User: The target is a bacterial PTS EIIA type-2 domain-containing protein.

Target sequence: MNARLSTLLAPELVTLYLRATTHEAALREAAEPLRTHPDVGGFEPFFEQVIERERLDSTYLGNSVALPHARTAHVKRVVLAVGRSAEGLHFENCEEPVHLLFVLGTPPSSPGDYLRVVSTLCKILASAENRAALLMAASAEAFIAAIAKAEEMLFPAGKN

Starting minibinder sequence: MTKEEFIEKNIKFLKKLNPKASEEEIRKFLTKTFDMLEAGVSYLEQDFAQQELIDYLHKGYGVELADVYDVLIDVSDFLK

This is the structural model for those sequences.
Amino acid sequence: MNARLSTLLAPELVTLYLRATTHEAALREAAEPLRTHPDVGGFEPFFEQVIERERLDSTYLGNSVALPHARTAHVKRVVLAVGRSAEGLHFENCEEPVHLLFVLGTPPSSPGDYLRVVSTLCKILASAENRAALLMAASAEAFIAAIAKAEEMLFPAGKN
Amino acid sequence: MTKEEFIEKNIKFLKKLNPKASEEEIRKFLTKTFDMLEAGVSYLEQDFAQQELIDYLHKGYGVELADVYDVLIDVSDFLK
């Protein structure tokens, strides 16, 4: 299995124009599509755990990106939702504005799932071209395509 | 691979990055940290142990963050 973020996303899981301006409201808005996700058995307890984790320490990864997350029995398989803010979000636990929220849920049975997602995301975000493509994507489909393109560069078919 | 062999592999990796580092201190840190990750403590406590390992590698040995997560993946797979 590859660790491809693009396979975890569908257009309904990507919110390109977050309206909320406060930390907790923005996290809820970004996570909201997961409420009806078939692998999320309990959205409210999952979201409470995301908030609890975020309050302990920032999940900021640099480059205007945060990864709010929880490992929880309320999630059956890895789930991912994305929220983007054009103006940037000012979180009390982060000095830089956040433009992209990657909200991640992982099941207890697979502790390495979080690590694989973060590893891939950090590699994608290392490229300014990739960051610009994500911030400028005009549709959820274009956003997901930009992720998939970046992943093809990271995990190409075998070379001789 | 035994747990001792796995710890030794990681000591060798870190000693390549800093040949002056104390093998005894690295072993103590890794043993404690891997025990906390393995012990079935709360997910929040596991997050703290993971963060200590991240800081140890990144801030202590200068490992780039993307590579830090690859090491953590290796640890997670071993302890699974």
């Amino acid at each position: 299995m590859n660790a491809r973020l693009s396979t975890l996303l569908a257009p309904e899981l990507v919110t390109l124009y977050l309206r909320a301006t406060t930390h907790e409201a923005a996290l809820r808005e970004a996570a909201e599509p997961l409420r009806t996700h078939p692998d999320v058995g309990g959205f409210e307890p999952f979201f409470e755990q995301v908030i609890e984790r975020e309050r302990l320490d920032s999940t900021y990864l640099g480059n205007s990106v945060a990864l709010p997350h929880a490992r929880t029995a309320h999630v059956k398989r890895v789930v991912l939702a994305v929220g983007r803010s054009a103006e940037g979000l000012h979180f009390e636990n982060c000095e830089e504005p956040v433009h992209l929220l990657f909200v991640l849920g992982t099941p207890p049975s697979s502790p390495g799932d979080y690590l694989r997602v973060v590893s891939t995301l950090c590699k994608i975000l290392a490229s300014a071209e990739n960051r610009a493509a994500l911030l400028m994507a005009a549709s959820a489909e274009a956003f997901i395509a930009a992720i998939a393109k970046a992943e093809e560069m990271l995990f190409p078919a075998g070379k001789n | 691979m035994t747990k001792e062999e796995f710890i030794e592999k990681n000591i060798k990796f870190l000693k390549k990055l800093n040949p002056k580092a104390s093998e005894e201190e690295i072993r103590k840190f890794l043993t404690k940290t891997f025990d906390m990750l393995e012990a079935g403590v709360s997910y929040l406590e596991q997050d703290f142990a993971q963060q200590e390992l991240i800081d140890y590698l990144h801030k202590g040995y200068g490992v780039e963050l993307a590579d830090v997560y690859d090491v953590l993946i290796d640890v997670s797979d071993f302890l699974k």

Advisor: All structures and binding outcomes here are computed predictions, not measurements.

User: Do the binder replacements Phe34→Leu and Tyr43→Lys compromise recognition of the target?

Advisor: Yes, predicted recognition is severely compromised. Tyr43, in helix 3, rests against the target's Arg71 and Pro108, while Phe34, in helix 2, makes no lasting contact. The variant has no reliable bound position. Lysine may be repelled by Arg71, though the smaller residue at 34 could also unsettle the fold.

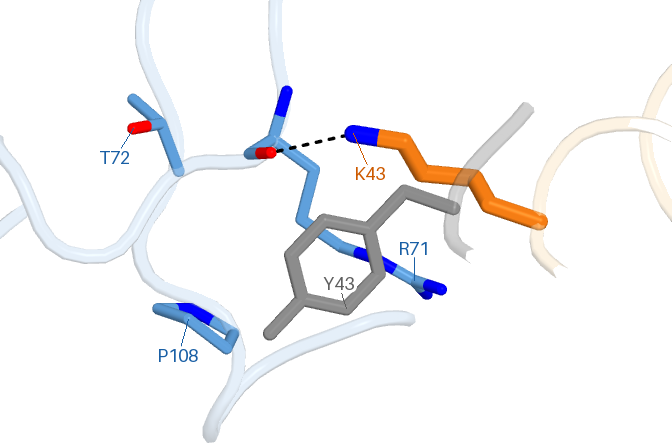
Tyr43→Lys beside target Arg71, Thr72 and Pro108, with the old side chain gray, the new one orange and target residues blue. Here and below, any dashes link polar atoms that lie close in one sampled model; the text goes by what most predictions agree on, which may be fewer bonds.

User: Is Gln46→Met with Leu72→Ile an improvement over the parent sequence?

Advisor: No, it's a predicted step backward. Gln46, in helix 3, hydrogen-bonds to target Arg71, and Leu72, in helix 4, lies against target Leu115. The variant cannot be placed with confidence. Methionine is a poor substitute for a hydrogen-bonding amide, and isoleucine branches differently from leucine, so either could contribute.

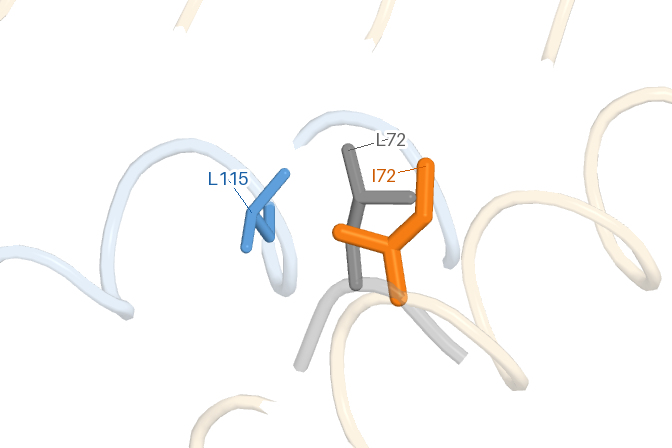
Leu72→Ile beside target Leu115.

User: Will Ile73→Val let the binder engage the target more strongly?

Advisor: No, about as strongly, by prediction. Valine keeps this helix 4 position's contacts with target Leu115 and Arg116, so a slightly shorter hydrophobic side chain seems adequate. Elsewhere, binder Leu44 loses touch with target Glu52. The parent sequence keeps isoleucine.

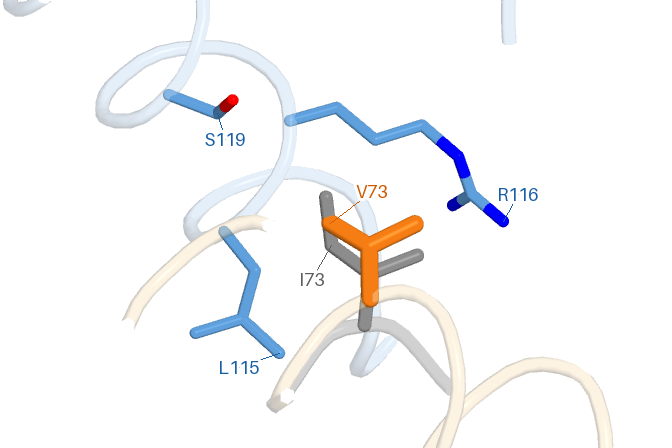
Ile73→Val beside target Leu115, Arg116 and Ser119.

User: Would I regret ordering Asp70→Asn with Leu72→Trp?

Advisor: Probably; predicted binding gets much worse. Asp70, in helix 4, hydrogen-bonds to target Ser119 and forms a salt bridge with Lys123. Asparagine removes that charge, while tryptophan may be too bulky for Leu72's place against target Leu115. No dependable complex emerges to separate these possibilities.

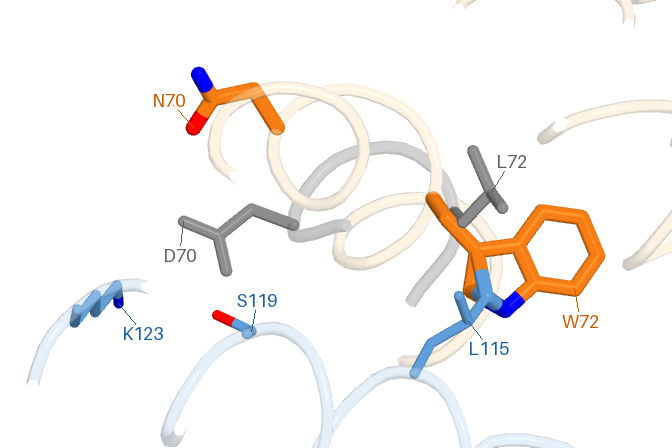
Asp70→Asn and Leu72→Trp beside target Leu115, Ser119 and Lys123.

User: Does Lys9→Glu make this a better binder?

Advisor: Yes, it does in the predictions, and Glu9 enters the parent sequence. Neither residue at this helix 1 position holds a contact with the target, so the cause is unclear. Elsewhere, binder Leu65 gains contact with target Cys122, and binder Lys80 comes near the like-charged target Arg116. A more negative binder may suit this arginine- and lysine-bearing surface.

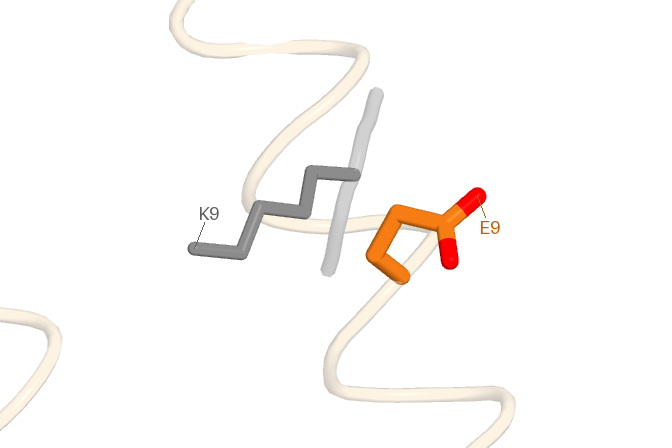
Lys9→Glu, with no target residue near enough to draw.

User: Do Leu65→Phe and Tyr69→Leu sacrifice binding strength?

Advisor: Yes, a great deal of predicted strength is sacrificed. Both sit in helix 4, where Leu65 meets target Leu61 and Cys122, and Tyr69 covers target Leu115, Val118 and Ser119. The variant's placement is uncertain. Both new residues are hydrophobic, which suggests this largely nonpolar patch also cares about size and shape.

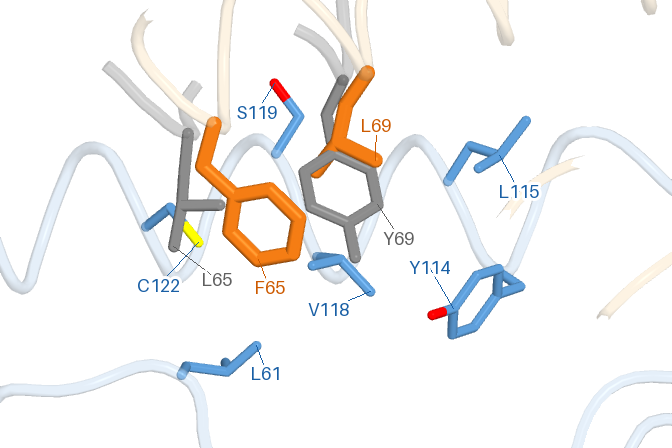
Tyr69→Leu and Leu65→Phe beside target Leu61, Tyr114, Leu115, Val118, Ser119 and Cys122.

User: Does Asp47→Asn compromise recognition?

Advisor: Yes, modelled recognition is compromised. Asp47, in helix 3, forms a salt bridge with target Arg53 and a hydrogen bond with His69, whereas asparagine only grazes them. The two side chains are similar in size, so the missing charge probably matters. Binder Asp55 also leaves the like-charged target Asp57, apparently without making up for it.

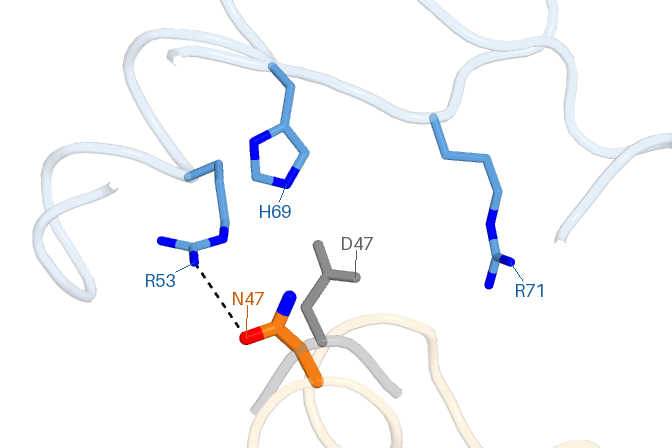
Asp47→Asn beside target Arg53, His69 and Arg71.

User: Is Asp70→Lys with Leu72→Val an improvement over the parent sequence?

Advisor: No, it's a large predicted step backward. Lysine would put a positive charge where Asp70 pairs with target Lys123, and valine has less reach toward target Leu115. Both are plausible causes, but the variant yields no trustworthy arrangement to inspect.

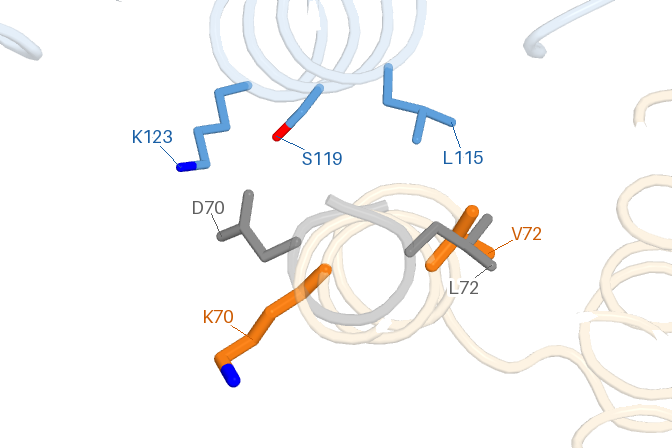
Asp70→Lys and Leu72→Val beside target Leu115, Ser119 and Lys123.

User: Will Leu37→Gly with Tyr43→Leu let the binder engage more strongly?

Advisor: Yes, more strongly in the predictions, and both join the parent sequence. Leu37, in helix 2, only brushes target Pro111, and glycine makes no lasting contact. Leu43 keeps tyrosine's contacts with target Arg71 and Pro108. Binder Asp47 now presses against target Arg71, binder Phe48 meets target Arg53, and binder Gln50 takes over from Gln46 in hydrogen-bonding to Arg71. Helix 3 may settle more favorably, though neither replacement can take sole credit.

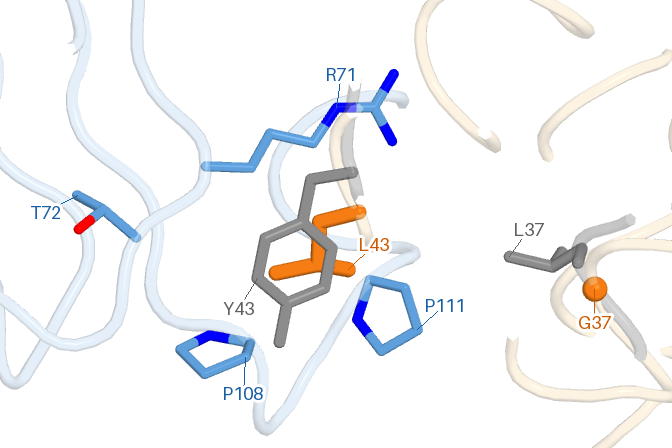
Tyr43→Leu and Leu37→Gly beside target Arg71, Thr72, Pro108 and Pro111.

User: Would I regret ordering Phe6→Val with Leu43→Tyr?

Advisor: Probably; predicted binding gets worse. Position 6, in helix 1, has no stable target contact either way, and tyrosine still touches target Arg71 and Pro108. However, binder Asp47 stops packing against Arg71, and binder Phe48 against target Arg53. Either replacement might shift helix 3, the smaller valine perhaps acting through the fold.

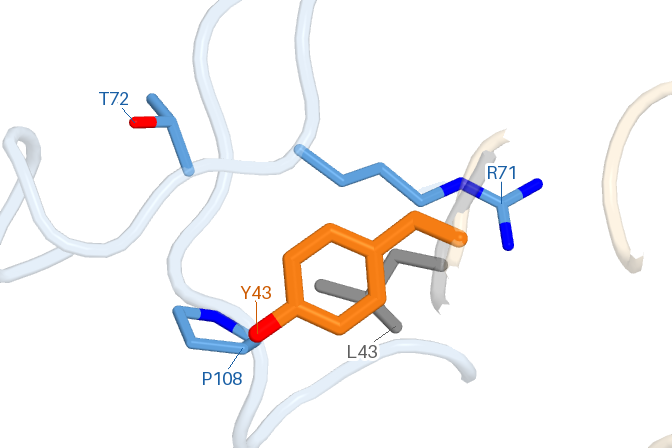
Leu43→Tyr beside target Arg71, Thr72 and Pro108.

User: Does Leu43→Tyr with Val68→Ile make this a better binder?

Advisor: No, a worse one, by prediction. Tyr43 touches target Arg71 but not Pro108, and position 68, in helix 4, stays off the interface. Binder Asp47 loses its packing and salt bridge with Arg71, and binder Phe48 again leaves target Arg53. The repeated losses could involve tyrosine, but it has a different companion each time.

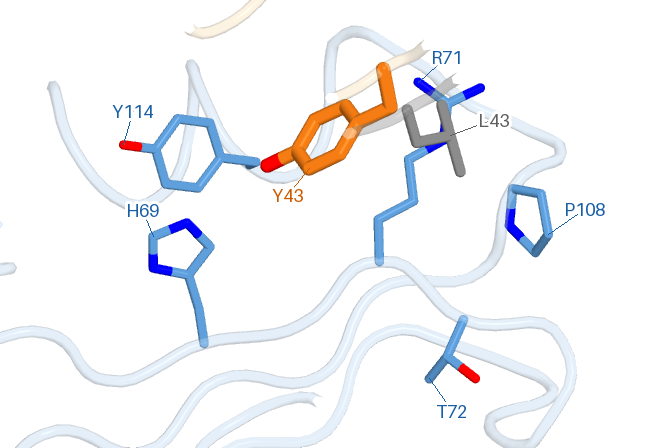
Leu43→Tyr beside target His69, Arg71, Thr72, Pro108 and Tyr114.

User: Do Leu44→Ile and Asp77→Pro sacrifice binding strength?

Advisor: Yes, predicted strength falls sharply. Leu44, in helix 3, rests on target Leu56, and Asp77, in helix 4, forms a salt bridge with target Arg116. No credible bound position remains. Proline removes the charge and tends to break helices, although isoleucine may also fit poorly.

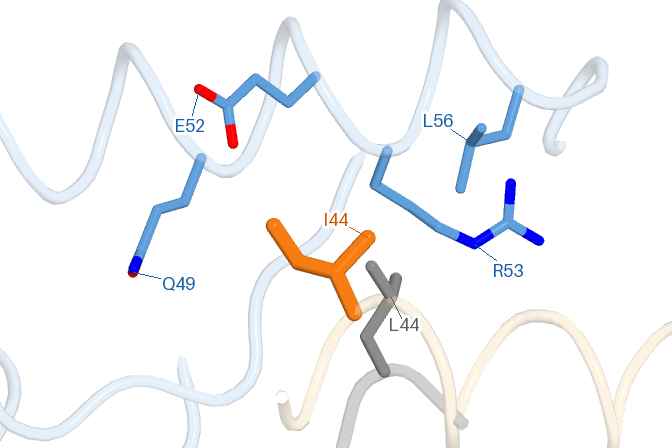
Leu44→Ile beside target Gln49, Glu52, Arg53 and Leu56.

User: Do Leu43→Tyr and Ile54→Ala compromise recognition?

Advisor: No, predicted recognition improves, and this becomes the parent sequence. Tyr43 meets target Ala70 and Arg71, where leucine met Arg71 and Pro108. Position 54, in helix 3, has no lasting target contact before or after. Binder Gln51 gains hydrogen bonds to target Arg53 and Asp57, while binder Asp47 and Gln50 give up interactions with Arg71. Since the other Leu43→Tyr variants fare worse, the small alanine may let the helix reposition, but it is never tested alone.

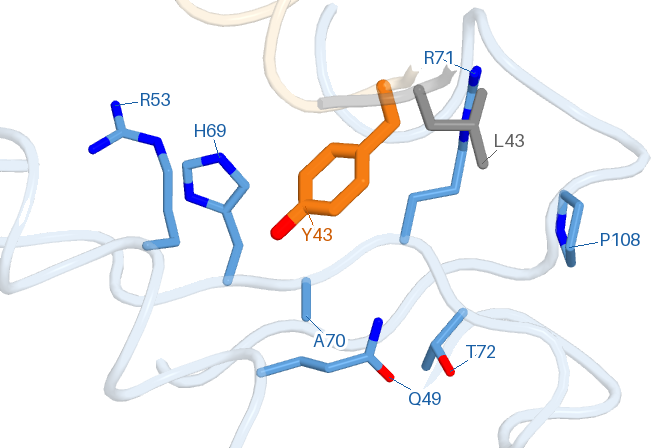
Leu43→Tyr beside target Gln49, Arg53, His69, Ala70, Arg71, Thr72 and Pro108.

User: Is Asp47→Glu with Ala66→Pro an improvement over the parent sequence?

Advisor: No, it's a major predicted step backward. Glu47 keeps the bonds to target Arg53 and His69 and adds packing against His69 and Tyr114. Pro66, in helix 4, adds target Cys122 to alanine's contact with Lys123. Yet binder Gln51 loses its hydrogen bonds to target Arg53 and Asp57, and binder Leu65 leaves target Leu61. The longer acid or a proline-distorted helix may displace these neighbors.

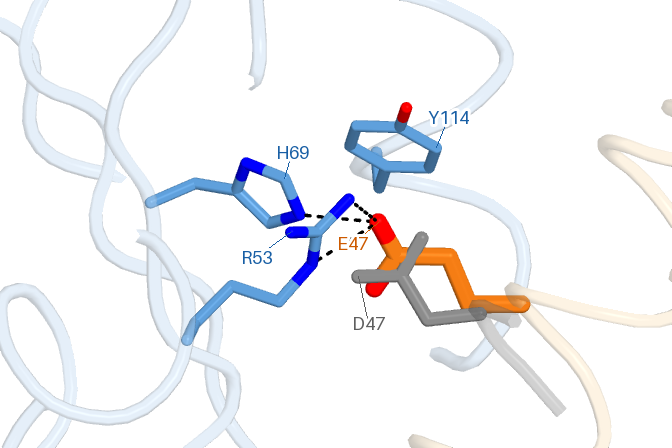
Asp47→Glu beside target Arg53, His69 and Tyr114.

User: Will Gln46→Ile let the binder engage more strongly?

Advisor: No, much less strongly in the predictions. Gln46 now only skims target Arg71, and isoleucine holds no contact. The larger changes are nearby: binder Asp47 trades target Arg53 and His69 for a salt bridge with Arg71, and binder Gln51 loses its bond to target Asp57. Binder Tyr43 and Leu44 pick up target Pro108 and Glu52, respectively. A branched, nonpolar residue here seems to disturb the surrounding polar network.

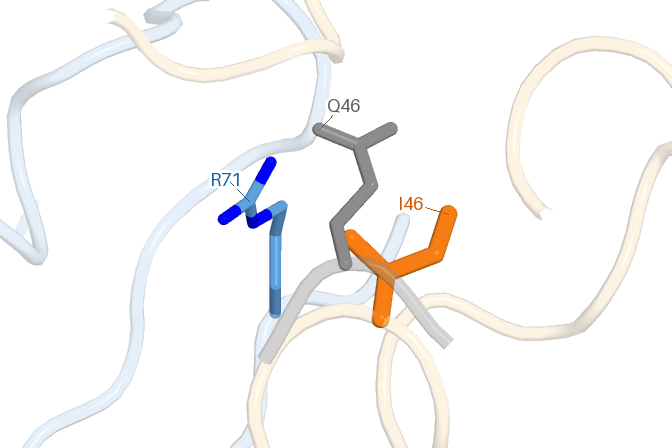
Gln46→Ile beside target Arg71.

User: Would I regret ordering Tyr69→Arg with Asp70→Glu?

Advisor: Probably; predicted binding gets far worse, with no convincing complex. Arginine would swap the ring lying on target Leu115, Val118 and Ser119 for a positive charge on an already basic helix. Glutamate keeps Asp70's charge but may overreach target Ser119 and Lys123. Their effects cannot be separated.

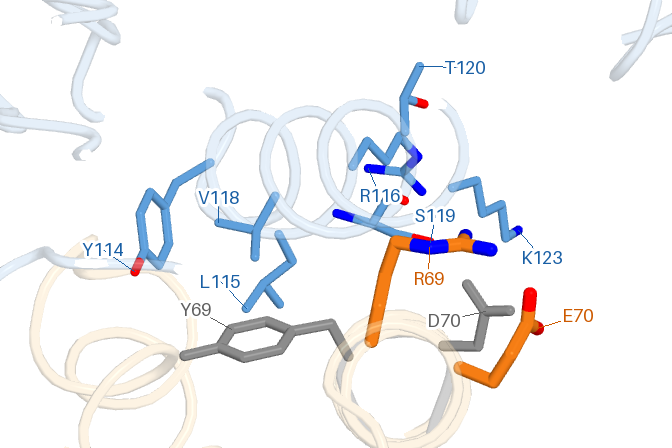
Tyr69→Arg and Asp70→Glu, overlaid on the parent's pose, beside target Tyr114, Leu115, Arg116, Val118, Ser119, Thr120 and Lys123.

User: Which design comes out best overall?

Advisor: The one carrying Lys9→Glu, Leu37→Gly and Ile54→Ala, with position 43 back at tyrosine. It is predicted to bind far better than the start, with a confidently modelled interface, although none of the new side chains steadily touches the target.

Final sequence: MTKEEFIEENIKFLKKLNPKASEEEIRKFLTKTFDMGEAGVSYLEQDFAQQELADYLHKGYGVELADVYDVLIDVSDFLK

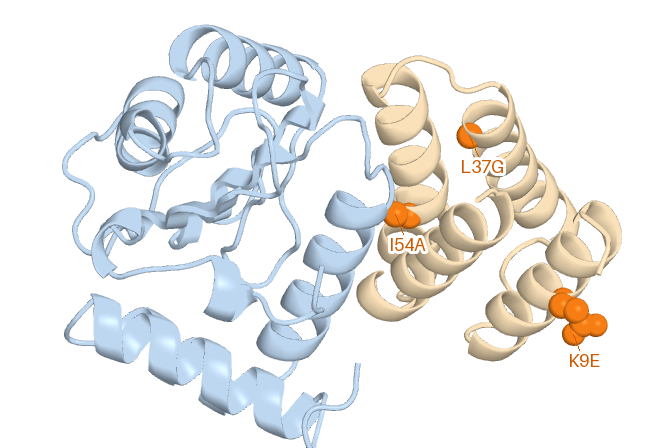
The final complex, with the target pale blue, the binder pale orange and side chains differing from the start as orange spheres.

User: What does this target want from a binder?

Advisor: The predictions favor hydrophobic packing flanked by acids, presented on helices 3 and 4.

On helix 3, binder Asp47 pairs with target Arg53 and His69, while binder Gln51 hydrogen-bonds to target Arg53, Asp57 and the Ser58 backbone. Binder Leu44 covers target Arg53 and Leu56. Position 43 accommodates tyrosine or leucine against target Arg71, depending on the surrounding sequence, and glutamine is favored at 46.

On helix 4, binder Leu65, Tyr69, Leu72 and Ile73 cover the target patch formed by Leu61, Leu115, Val118 and Cys122, with valine also tolerated at 73. Binder Ala66 sits against target Lys123, binder Asp70 pairs with target Ser119 and Lys123, and binder Asp77 with target Arg116.

The predictions argue against neutralizing Asp47 or putting isoleucine at 46. On the weaker evidence of paired replacements, they also disfavor positive charges at 43, 69 or 70, prolines in helix 4, and reshaping Leu44, Leu65, Tyr69 or Leu72. They favor preserving this contact face while exploring positions away from it.